Student: The target is a MoaD/ThiS family protein from Nesterenkonia: MSTLTIRLYAAAADAAGTHELTVQLEKPSRPLAEVLEELSQRGESLQRVCRQSSFLVNGTRTPVEKGTVAAGDVVDVLPPFAGG

The starting binder is a nanobody, numbered sequentially along its chain: QVQLVESGGGVVQPGRSLRLSCAASGSIFSSKVMGWYRQAPGKQRELVASIIVISGTTNYADSVKGRFTISRDNSKNTMYLQMNSLKPEDTAVYYCYALSRYRIAPGEYEDYDYWGQGTQVTVSS

Here is the predicted structure of the unmutated complex.
């Protein structure tokens, strides 16, 4: 069973009700955008936060439209920081 | 105006240590992510180490785990990369990186990627 880990911070964690999710991968790799769409389907609050967030794949800032993820990868969801 | 300035590169023998510094403006030092990348001639730039500012979570490339340490000093607006047990394979230009967030209007923000100019690290006999 192939999985990836999504770590959620601040407003993203609040919206998801957790700081970490595990996503099953049916293929060796998937577009990051598809994984984030699945994440967004968990609720309207999480959808809104994800649209405003930056994403890291294994510590590297990754544009949603260009990224891919594979088994064992870690995705960090970094929402807007409220402070200045 | 310069936002990120690396220093501390040089020529050292294998097995020795270097400490890289990255001086950042206050607004950039409050970034979402800060880190270090490196690039050897003819190769693609690769992540060496990063830190997620809000949580302190770090990420390291497998090739440097246990040898390199990223840290930050808020009093000096400076990020460091302590590089121990250096190997010839660590030879590269090292770049400071920040993913920063600017307020452009009340309630409106933009994210920017910032890169330093690079500092050369050479590990050879």
């Amino acid at each position: 069973m192939s999985t990836l880990t999504i770590r959620l911070y601040a407003a993203a964690a609040d919206a998801a009700g957790t700081h970490e999710l595990t996503v099953q991968l049916e293929k060796p790799s998937r577009p990051l955008a598809e994984v984030l769409e699945e994440l967004s389907q968990r609720g309207e609050s999480l959808q809104r936060v994800c649209r405003q967030s930056s994403f890291l794949v294994n510590g590297t800032r990754t544009p949603v439209e260009k990224g891919t993820v594979a088994a064992g990868d870690v995705v960090d969801v970094l929402p807007p920081f409220a402070g200045g | 105006q310069v936002q990120l300035v690396e220093s501390g590169g040089g020529v050292v023998q294998p097995g020795r240590s270097l400490r890289l510094s990255c001086a950042a403006s206050g607004s950039i030092f409050s970034s979402k992510v800060m880190g270090w990348y490196r690039q050897a001639p003819g190769k693609q730039r690769e992540l060496v180490a990063s830190i997620i500012v809000i949580s302190g979570t770090t990420n390291y490339a497998d090739s440097v785990k246990g040898r390199f340490t990223i840290s930050r000093d808020n009093s000096k607006n400076t990020m460091y990369l302590q590089m121990n047990s250096l190997k010839p394979e660590d030879t590269a230009v090292y770049y400071c990186y920040a993913l920063s967030r600017y307020r452009i209007a009340p309630g409106e923000y933009e994210d920017y990627d910032y890169w330093g100019q690079g500092t050369q690290v050479t590990v050879s006999s």

Where do they meet?

Tutor: On the target's strand residues Tyr9, Ser54, Leu56, Asp76 and Leu78, and loop residues including Gly59, Arg61, Pro80 and Phe81. All the structures and binding effects here are computed, not measured. Each mutant is compared with the parent sequence, the best design so far.

Student: The binder's Asp113, in CDR3, forms a salt bridge with target Arg61. Is D113G likely to hurt the interaction?

Tutor: Yes, the prediction is far worse, with no reliable docking. Glycine has no side chain, so losing the charge pair is a likely cause.

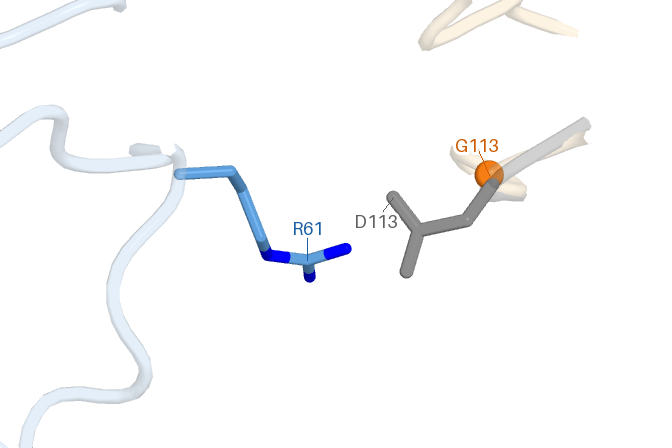
D113G overlaid on the parent pose near Arg61, with the old side chain gray, the new residue orange and the target blue. Dashes in these pictures mark polar contacts in a single prediction; the text follows the consensus of the predictions, so the two can differ.

Student: Val33 in CDR1 rests against target Leu56. Might V33E be expected to bind more poorly?

Tutor: Yes, much poorer binding is expected, and no convincing complex emerges. Burying a charge against leucine probably costs too much.

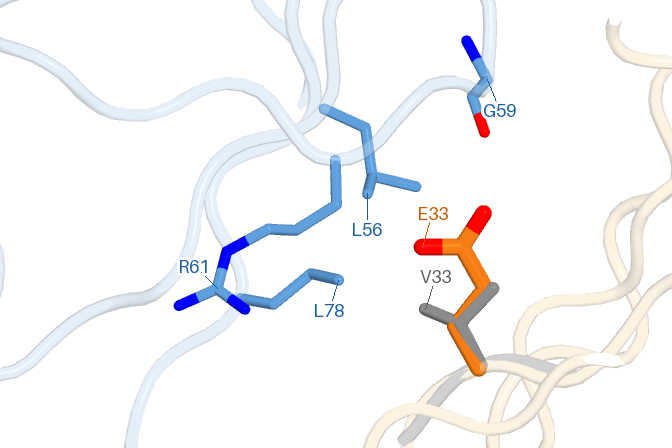
V33E overlaid on the parent pose, with target Leu56, Gly59, Arg61 and Leu78.

Student: Lys32 in CDR1 hydrogen-bonds to the target's Ser54 and Leu78 backbone. How does K32W affect recognition?

Tutor: Predicted recognition suffers, and the binder's placement becomes uncertain. Tryptophan may be too bulky for this spot.

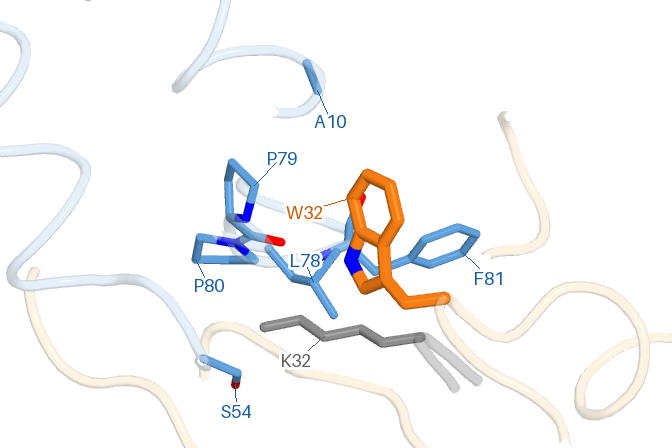
K32W with target Ser54, Leu78 and Phe81.

Student: Imagine D113I, putting isoleucine in place of the aspartate paired with target Arg61. How would affinity compare?

Tutor: Predicted affinity is far lower, again without a dependable pose. Hydrophobic bulk apparently cannot stand in for the charge.

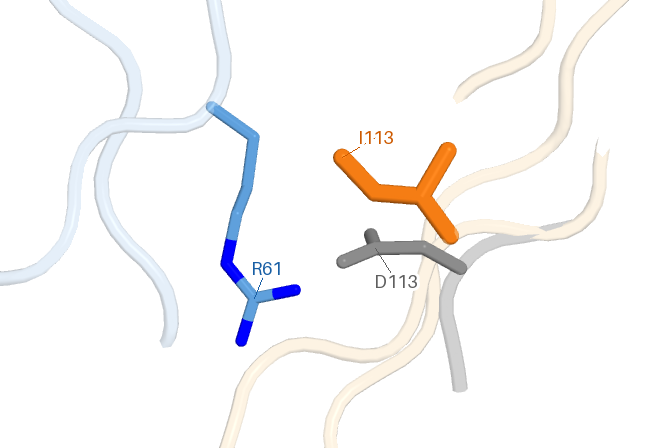
D113I overlaid on the parent pose, with target Arg61.

Student: Arg101 in CDR3 lies against target Pro80. Is R101K likely to hurt?

Tutor: No, it is predicted to help. Lys101 hydrogen-bonds to the backbone of target Gly83, and the binder's Ser50 to that of target Gly59. The slimmer side chain may let the binder settle better while keeping the charge. R101K joins the parent sequence.

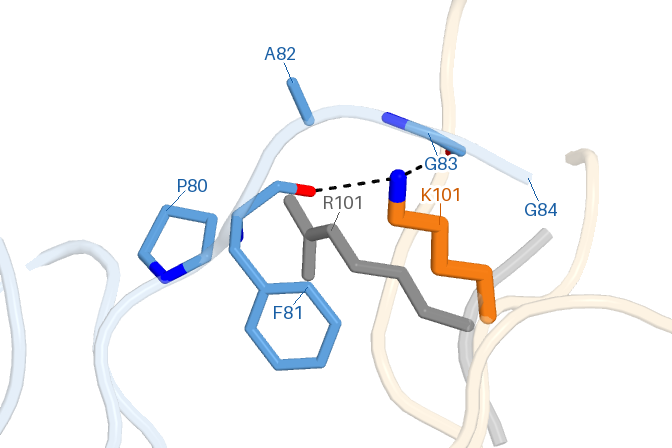
R101K with the target stretch from Pro80 to Gly84.

Student: The binder's Ile54, in CDR2, now contacts target Tyr9. Might I54K bind more poorly?

Tutor: Yes, poorer binding is expected. Lysine leaves Tyr9 and only grazes target Ala82, while the binder's Lys32 stops packing against target Leu78. Polar contacts appear elsewhere, including a salt bridge from binder Asp111 to target Arg61, but seemingly cannot repay the lost nonpolar packing.

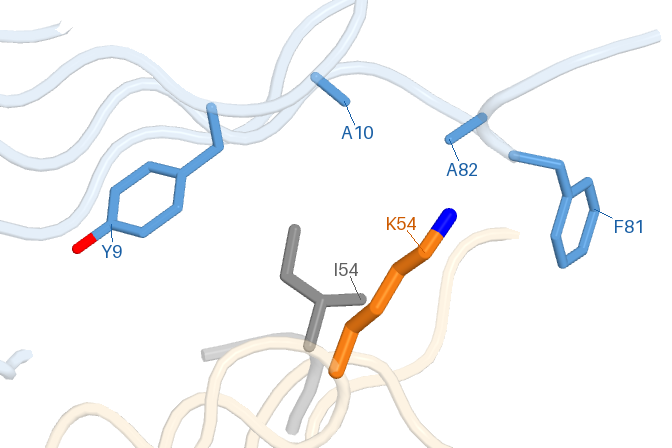
I54K with target Tyr9, Ala10, Phe81 and Ala82.

Student: Arg103 in CDR3 has no lasting contact with the target. What does R103E do to recognition?

Tutor: It looks essentially the same in the prediction. Glutamate makes no lasting contact either, which probably explains why reversing the charge matters little. The parent sequence stays.

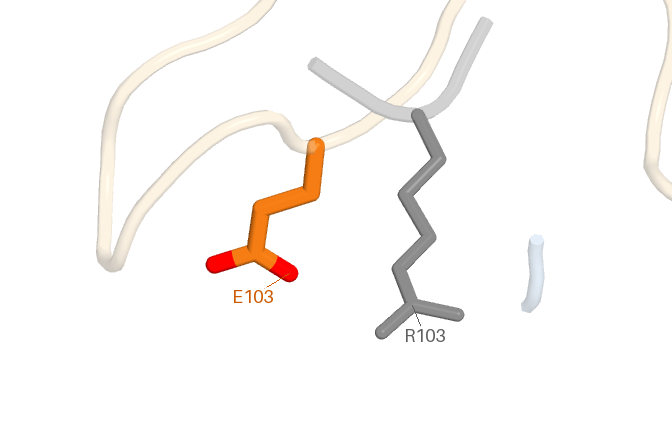
R103E with the old binder overlaid on the new pose and no target residue close enough to draw.

Student: Leu99 in CDR3 sits against target Arg61. How would a version with L99F compare?

Tutor: Its predicted affinity is comparable. Phe99 touches both Arg61 and Ser54 of the target, but the binder's Lys32 trades target Leu78 and Phe81 for Pro80. Gains and losses may cancel, and leucine stays.

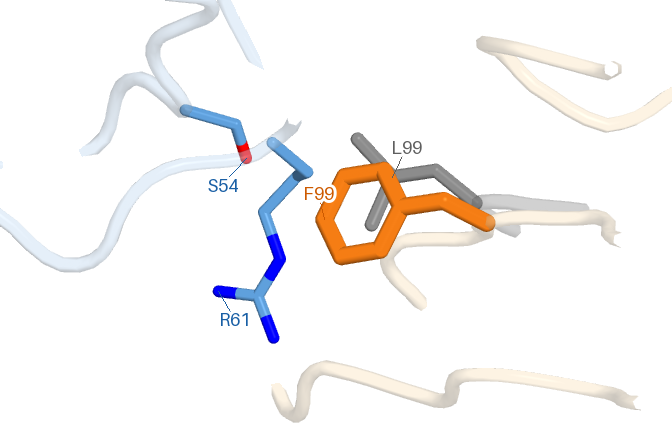
L99F with target Ser54 and Arg61.

Student: Thr57 in CDR2 just brushes target Arg7 and Tyr9. Is T57N likely to hurt?

Tutor: No, the modelled interaction stays about the same, so threonine remains. Asn57 packs against Arg7 and hydrogen-bonds to Tyr9, yet this brings no clear gain, perhaps because the new bond merely replaces one with water.

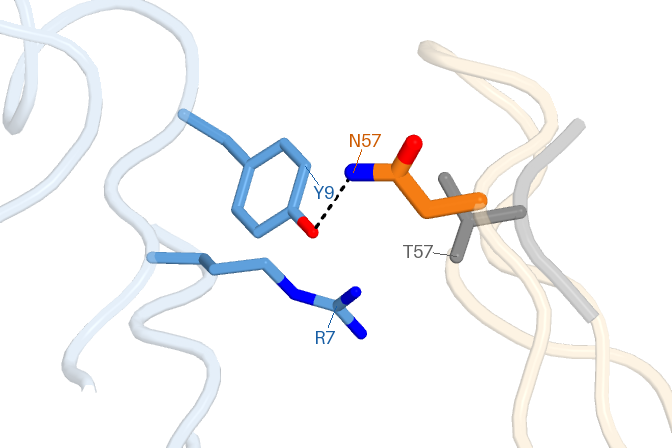
T57N with target Arg7 and Tyr9.

Student: The binder's Ser31, in CDR1, grazes target Phe81, and its Ile54 contacts target Tyr9. Might S31N with I54R bind more poorly?

Tutor: Yes, far poorer binding is expected, with no trustworthy pose. Arginine could be repeating lysine's trouble at binder position 54, but the two mutations cannot be separated.

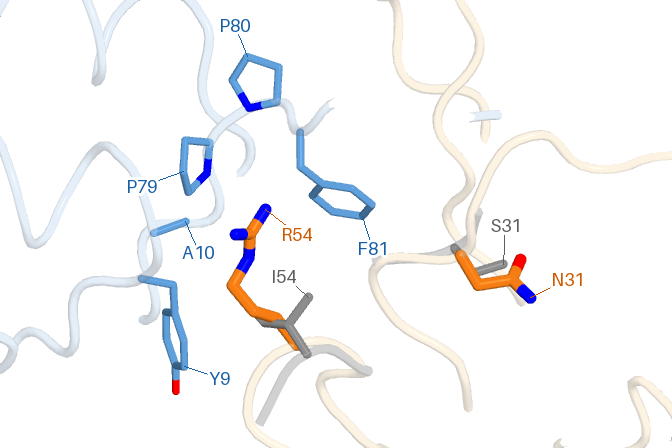
S31N and I54R overlaid on the parent pose, with target Tyr9, Ala10 and Pro79 to Phe81.

Student: In CDR3, Tyr97 lightly touches target Arg61, while Arg103 has no steady partner. How does Y97F with R103E affect recognition?

Tutor: Predicted recognition improves. Phe97 packs against Arg61, and the binder's framework Tyr37 hydrogen-bonds to that arginine's backbone. Glu103 still has no partner and was neutral alone, so Y97F probably drives the gain: removing the hydroxyl may let the ring sit closer. Both mutations enter the parent sequence.

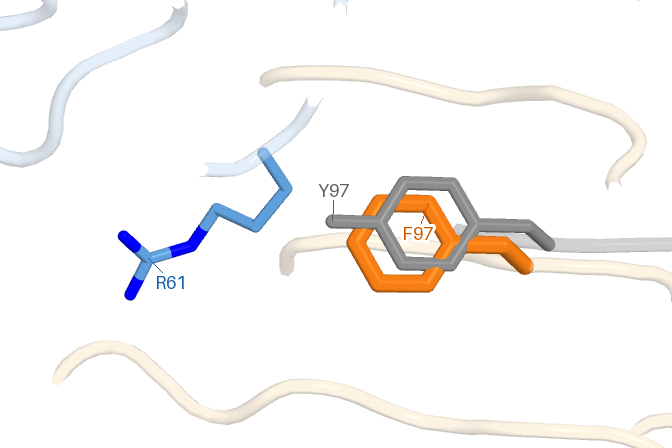
Y97F with target Arg61.

Student: Tyr102 in CDR3 makes no steady target contact. Imagine a version differing only by Y102E. How would it compare?

Tutor: Its predicted affinity is lower. Glu102 makes no steady contact either, so the contacts don't explain this. Tyrosine might help shape the loop.

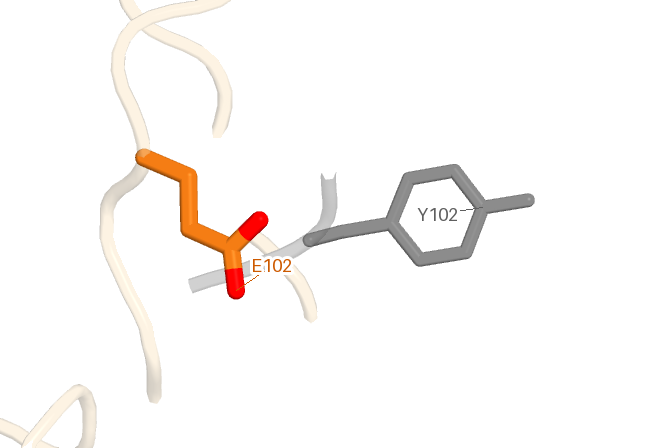
Y102E with the old binder overlaid on the new pose and no target residue close enough to draw.

Student: The binder's Ser31 brushes target Phe81, and its Ile54 now only skims target Tyr9 and Ala10. Is S31R with I54G likely to hurt?

Tutor: Yes, the prediction is far worse and gives no reliable arrangement. Arginine may crowd the interface, or glycine may remove useful packing and loosen CDR2. Either or both could be responsible.

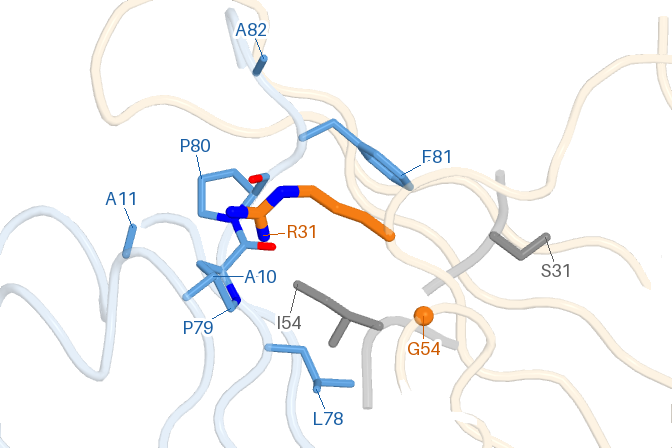
S31R and I54G overlaid on the parent pose, with target Ala10, Ala11 and Leu78 to Ala82.

Student: Might I54F alone, replacing that light touch on target Tyr9 and Ala10, bind more poorly?

Tutor: Yes, weaker binding is expected. Phe54 holds no steady target contact. Being hydrophobic is apparently not enough, and isoleucine's compact, branched shape may matter too.

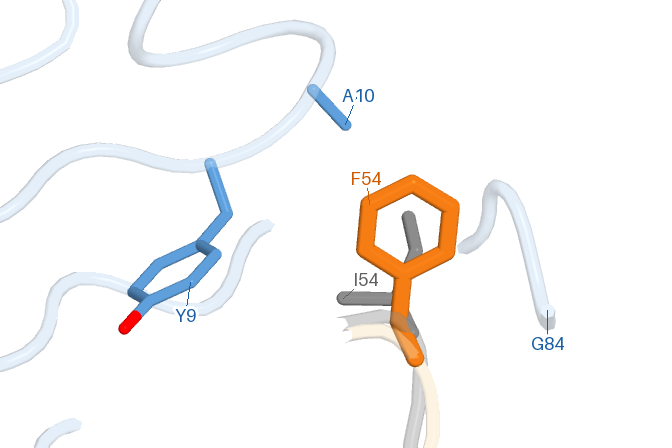
I54F with target Tyr9, Ala10 and Gly84.

Student: The binder's Asp113 now packs against target Arg61 as well as pairing with its charge. What does D113L do to recognition?

Tutor: Predicted recognition suffers badly, and the docking is uncertain. Leucine is roughly aspartate's shape but uncharged. Together with glycine and isoleucine, it points to the salt bridge as what counts.

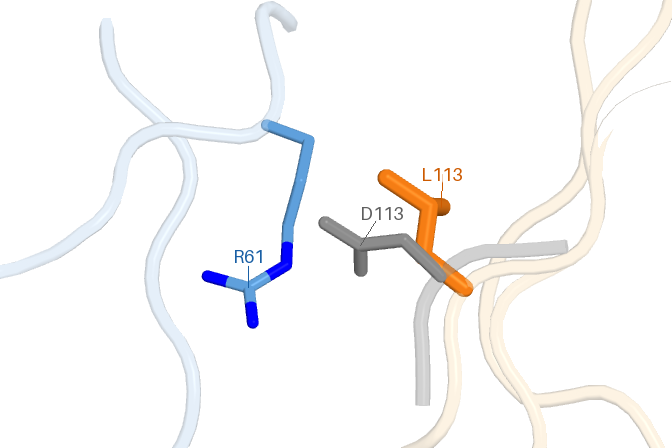
D113L overlaid on the parent pose, with target Arg61.

Student: In CDR3, Phe97 rests on target Arg61 and Tyr109 grazes target Gly84. How would a version with F97D and Y109T compare?

Tutor: Its predicted affinity is far lower. Asp97 forms a salt bridge with Arg61 and Thr109 packs against target Gln52 and Pro80, but the binder's Asp111 loses its hydrogen bond to target Ser54. A new charge pair evidently guarantees nothing. Losing either aromatic ring could be the cause.

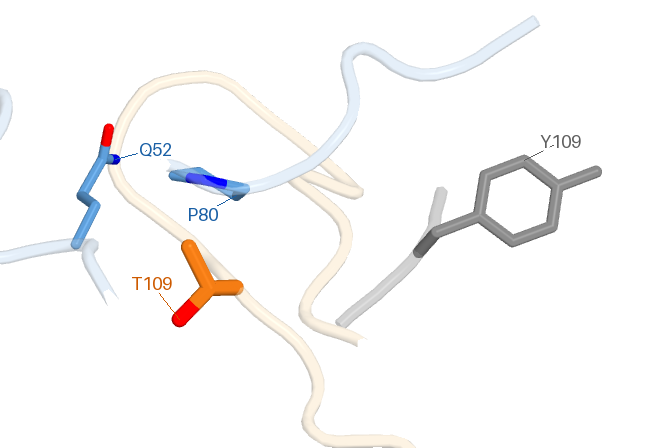
Y109T with target Gln52 and Pro80, the old binder overlaid on the new pose.

Student: The binder's Leu99 still lies against target Arg61. Is L99Y likely to hurt?

Tutor: Yes, it is predicted to hurt. Tyr99 keeps that contact and hydrogen-bonds to target Ser54, but binder Asp111 loses its own bond to that serine, and binder Tyr37 and Phe97 let go of Arg61. Gains elsewhere don't compensate. Phenylalanine was tolerated in an earlier parent sequence, so the hydroxyl, or crowding with Phe97, may be responsible.

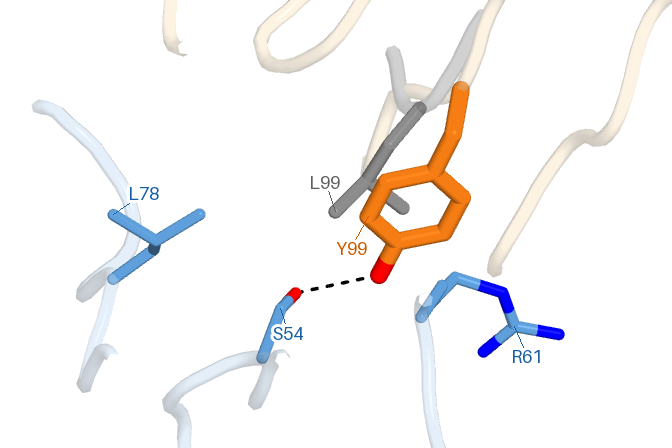
L99Y with target Ser54, Arg61 and Leu78.

Student: The binder's Lys32 now hydrogen-bonds to the backbone of target Leu78 and Pro79 and leans on Phe81. Might K32V bind more poorly?

Tutor: No, better binding is expected. Val32 packs against Leu78 and Phe81, and the binder's Val33 also reaches Leu78. Binder Lys101 gains a hydrogen bond to the target's Gln52 backbone and contact with its Ser53. This patch seems to prefer a small nonpolar group to lysine's charge or tryptophan's bulk. K32V joins the parent sequence.

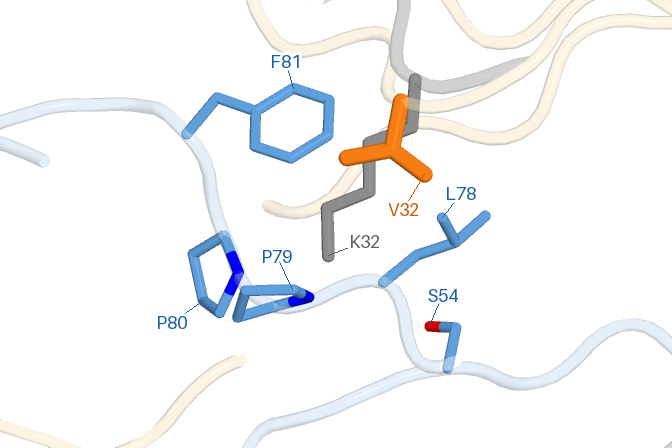
K32V with target Ser54 and Leu78 to Phe81.

Student: Ile28 in CDR1 has no lasting target contact. How does I28F affect recognition?

Tutor: Predicted recognition is essentially unchanged, probably because phenylalanine doesn't engage the target either. Isoleucine stays.

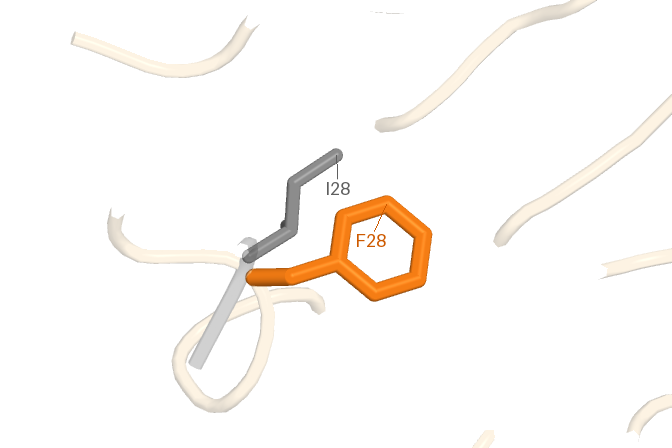
I28F, with no target residue close enough to draw.

Student: Which design is best overall?

Tutor: The one carrying K32V, Y97F, R101K and R103E. It is predicted to bind far better than the start, with a confidently modelled interface: QVQLVESGGGVVQPGRSLRLSCAASGSIFSSVVMGWYRQAPGKQRELVASIIVISGTTNYADSVKGRFTISRDNSKNTMYLQMNSLKPEDTAVYYCFALSKYEIAPGEYEDYDYWGQGTQVTVSS

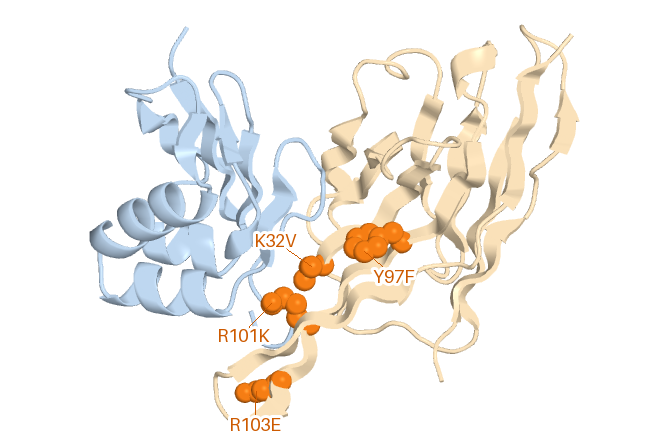
The final complex, with the target pale blue, the binder pale orange and side chains that differ from the start as orange spheres.

Student: So what does this target want from a binder?

Tutor: The predictions favor compact nonpolar side chains over the target's Tyr9, Leu56, Leu78 and Phe81, supplied by the binder's Val32, Val33, Ile52 and Ile54. Around target Arg61, they favor an acidic side chain at binder position 113, supported by Asp111, with Phe97 and Leu99 packing alongside. The binder's Lys101 and Asp111 hydrogen-bond to target Ser54, while its Tyr37 and Ser50 bond to the backbone of target Arg61 and Gly59.

They disfavor removing the charge at binder position 113, placing charges at 33 or 54, putting large rings at 32 or 54, and using tyrosine at 99. Binder Tyr102 is best kept despite its lack of contacts, whereas positions 28, 57 and 103 tolerate the changes tried. An added hydrogen bond or salt bridge is no sure gain, especially when existing contacts are lost along the way.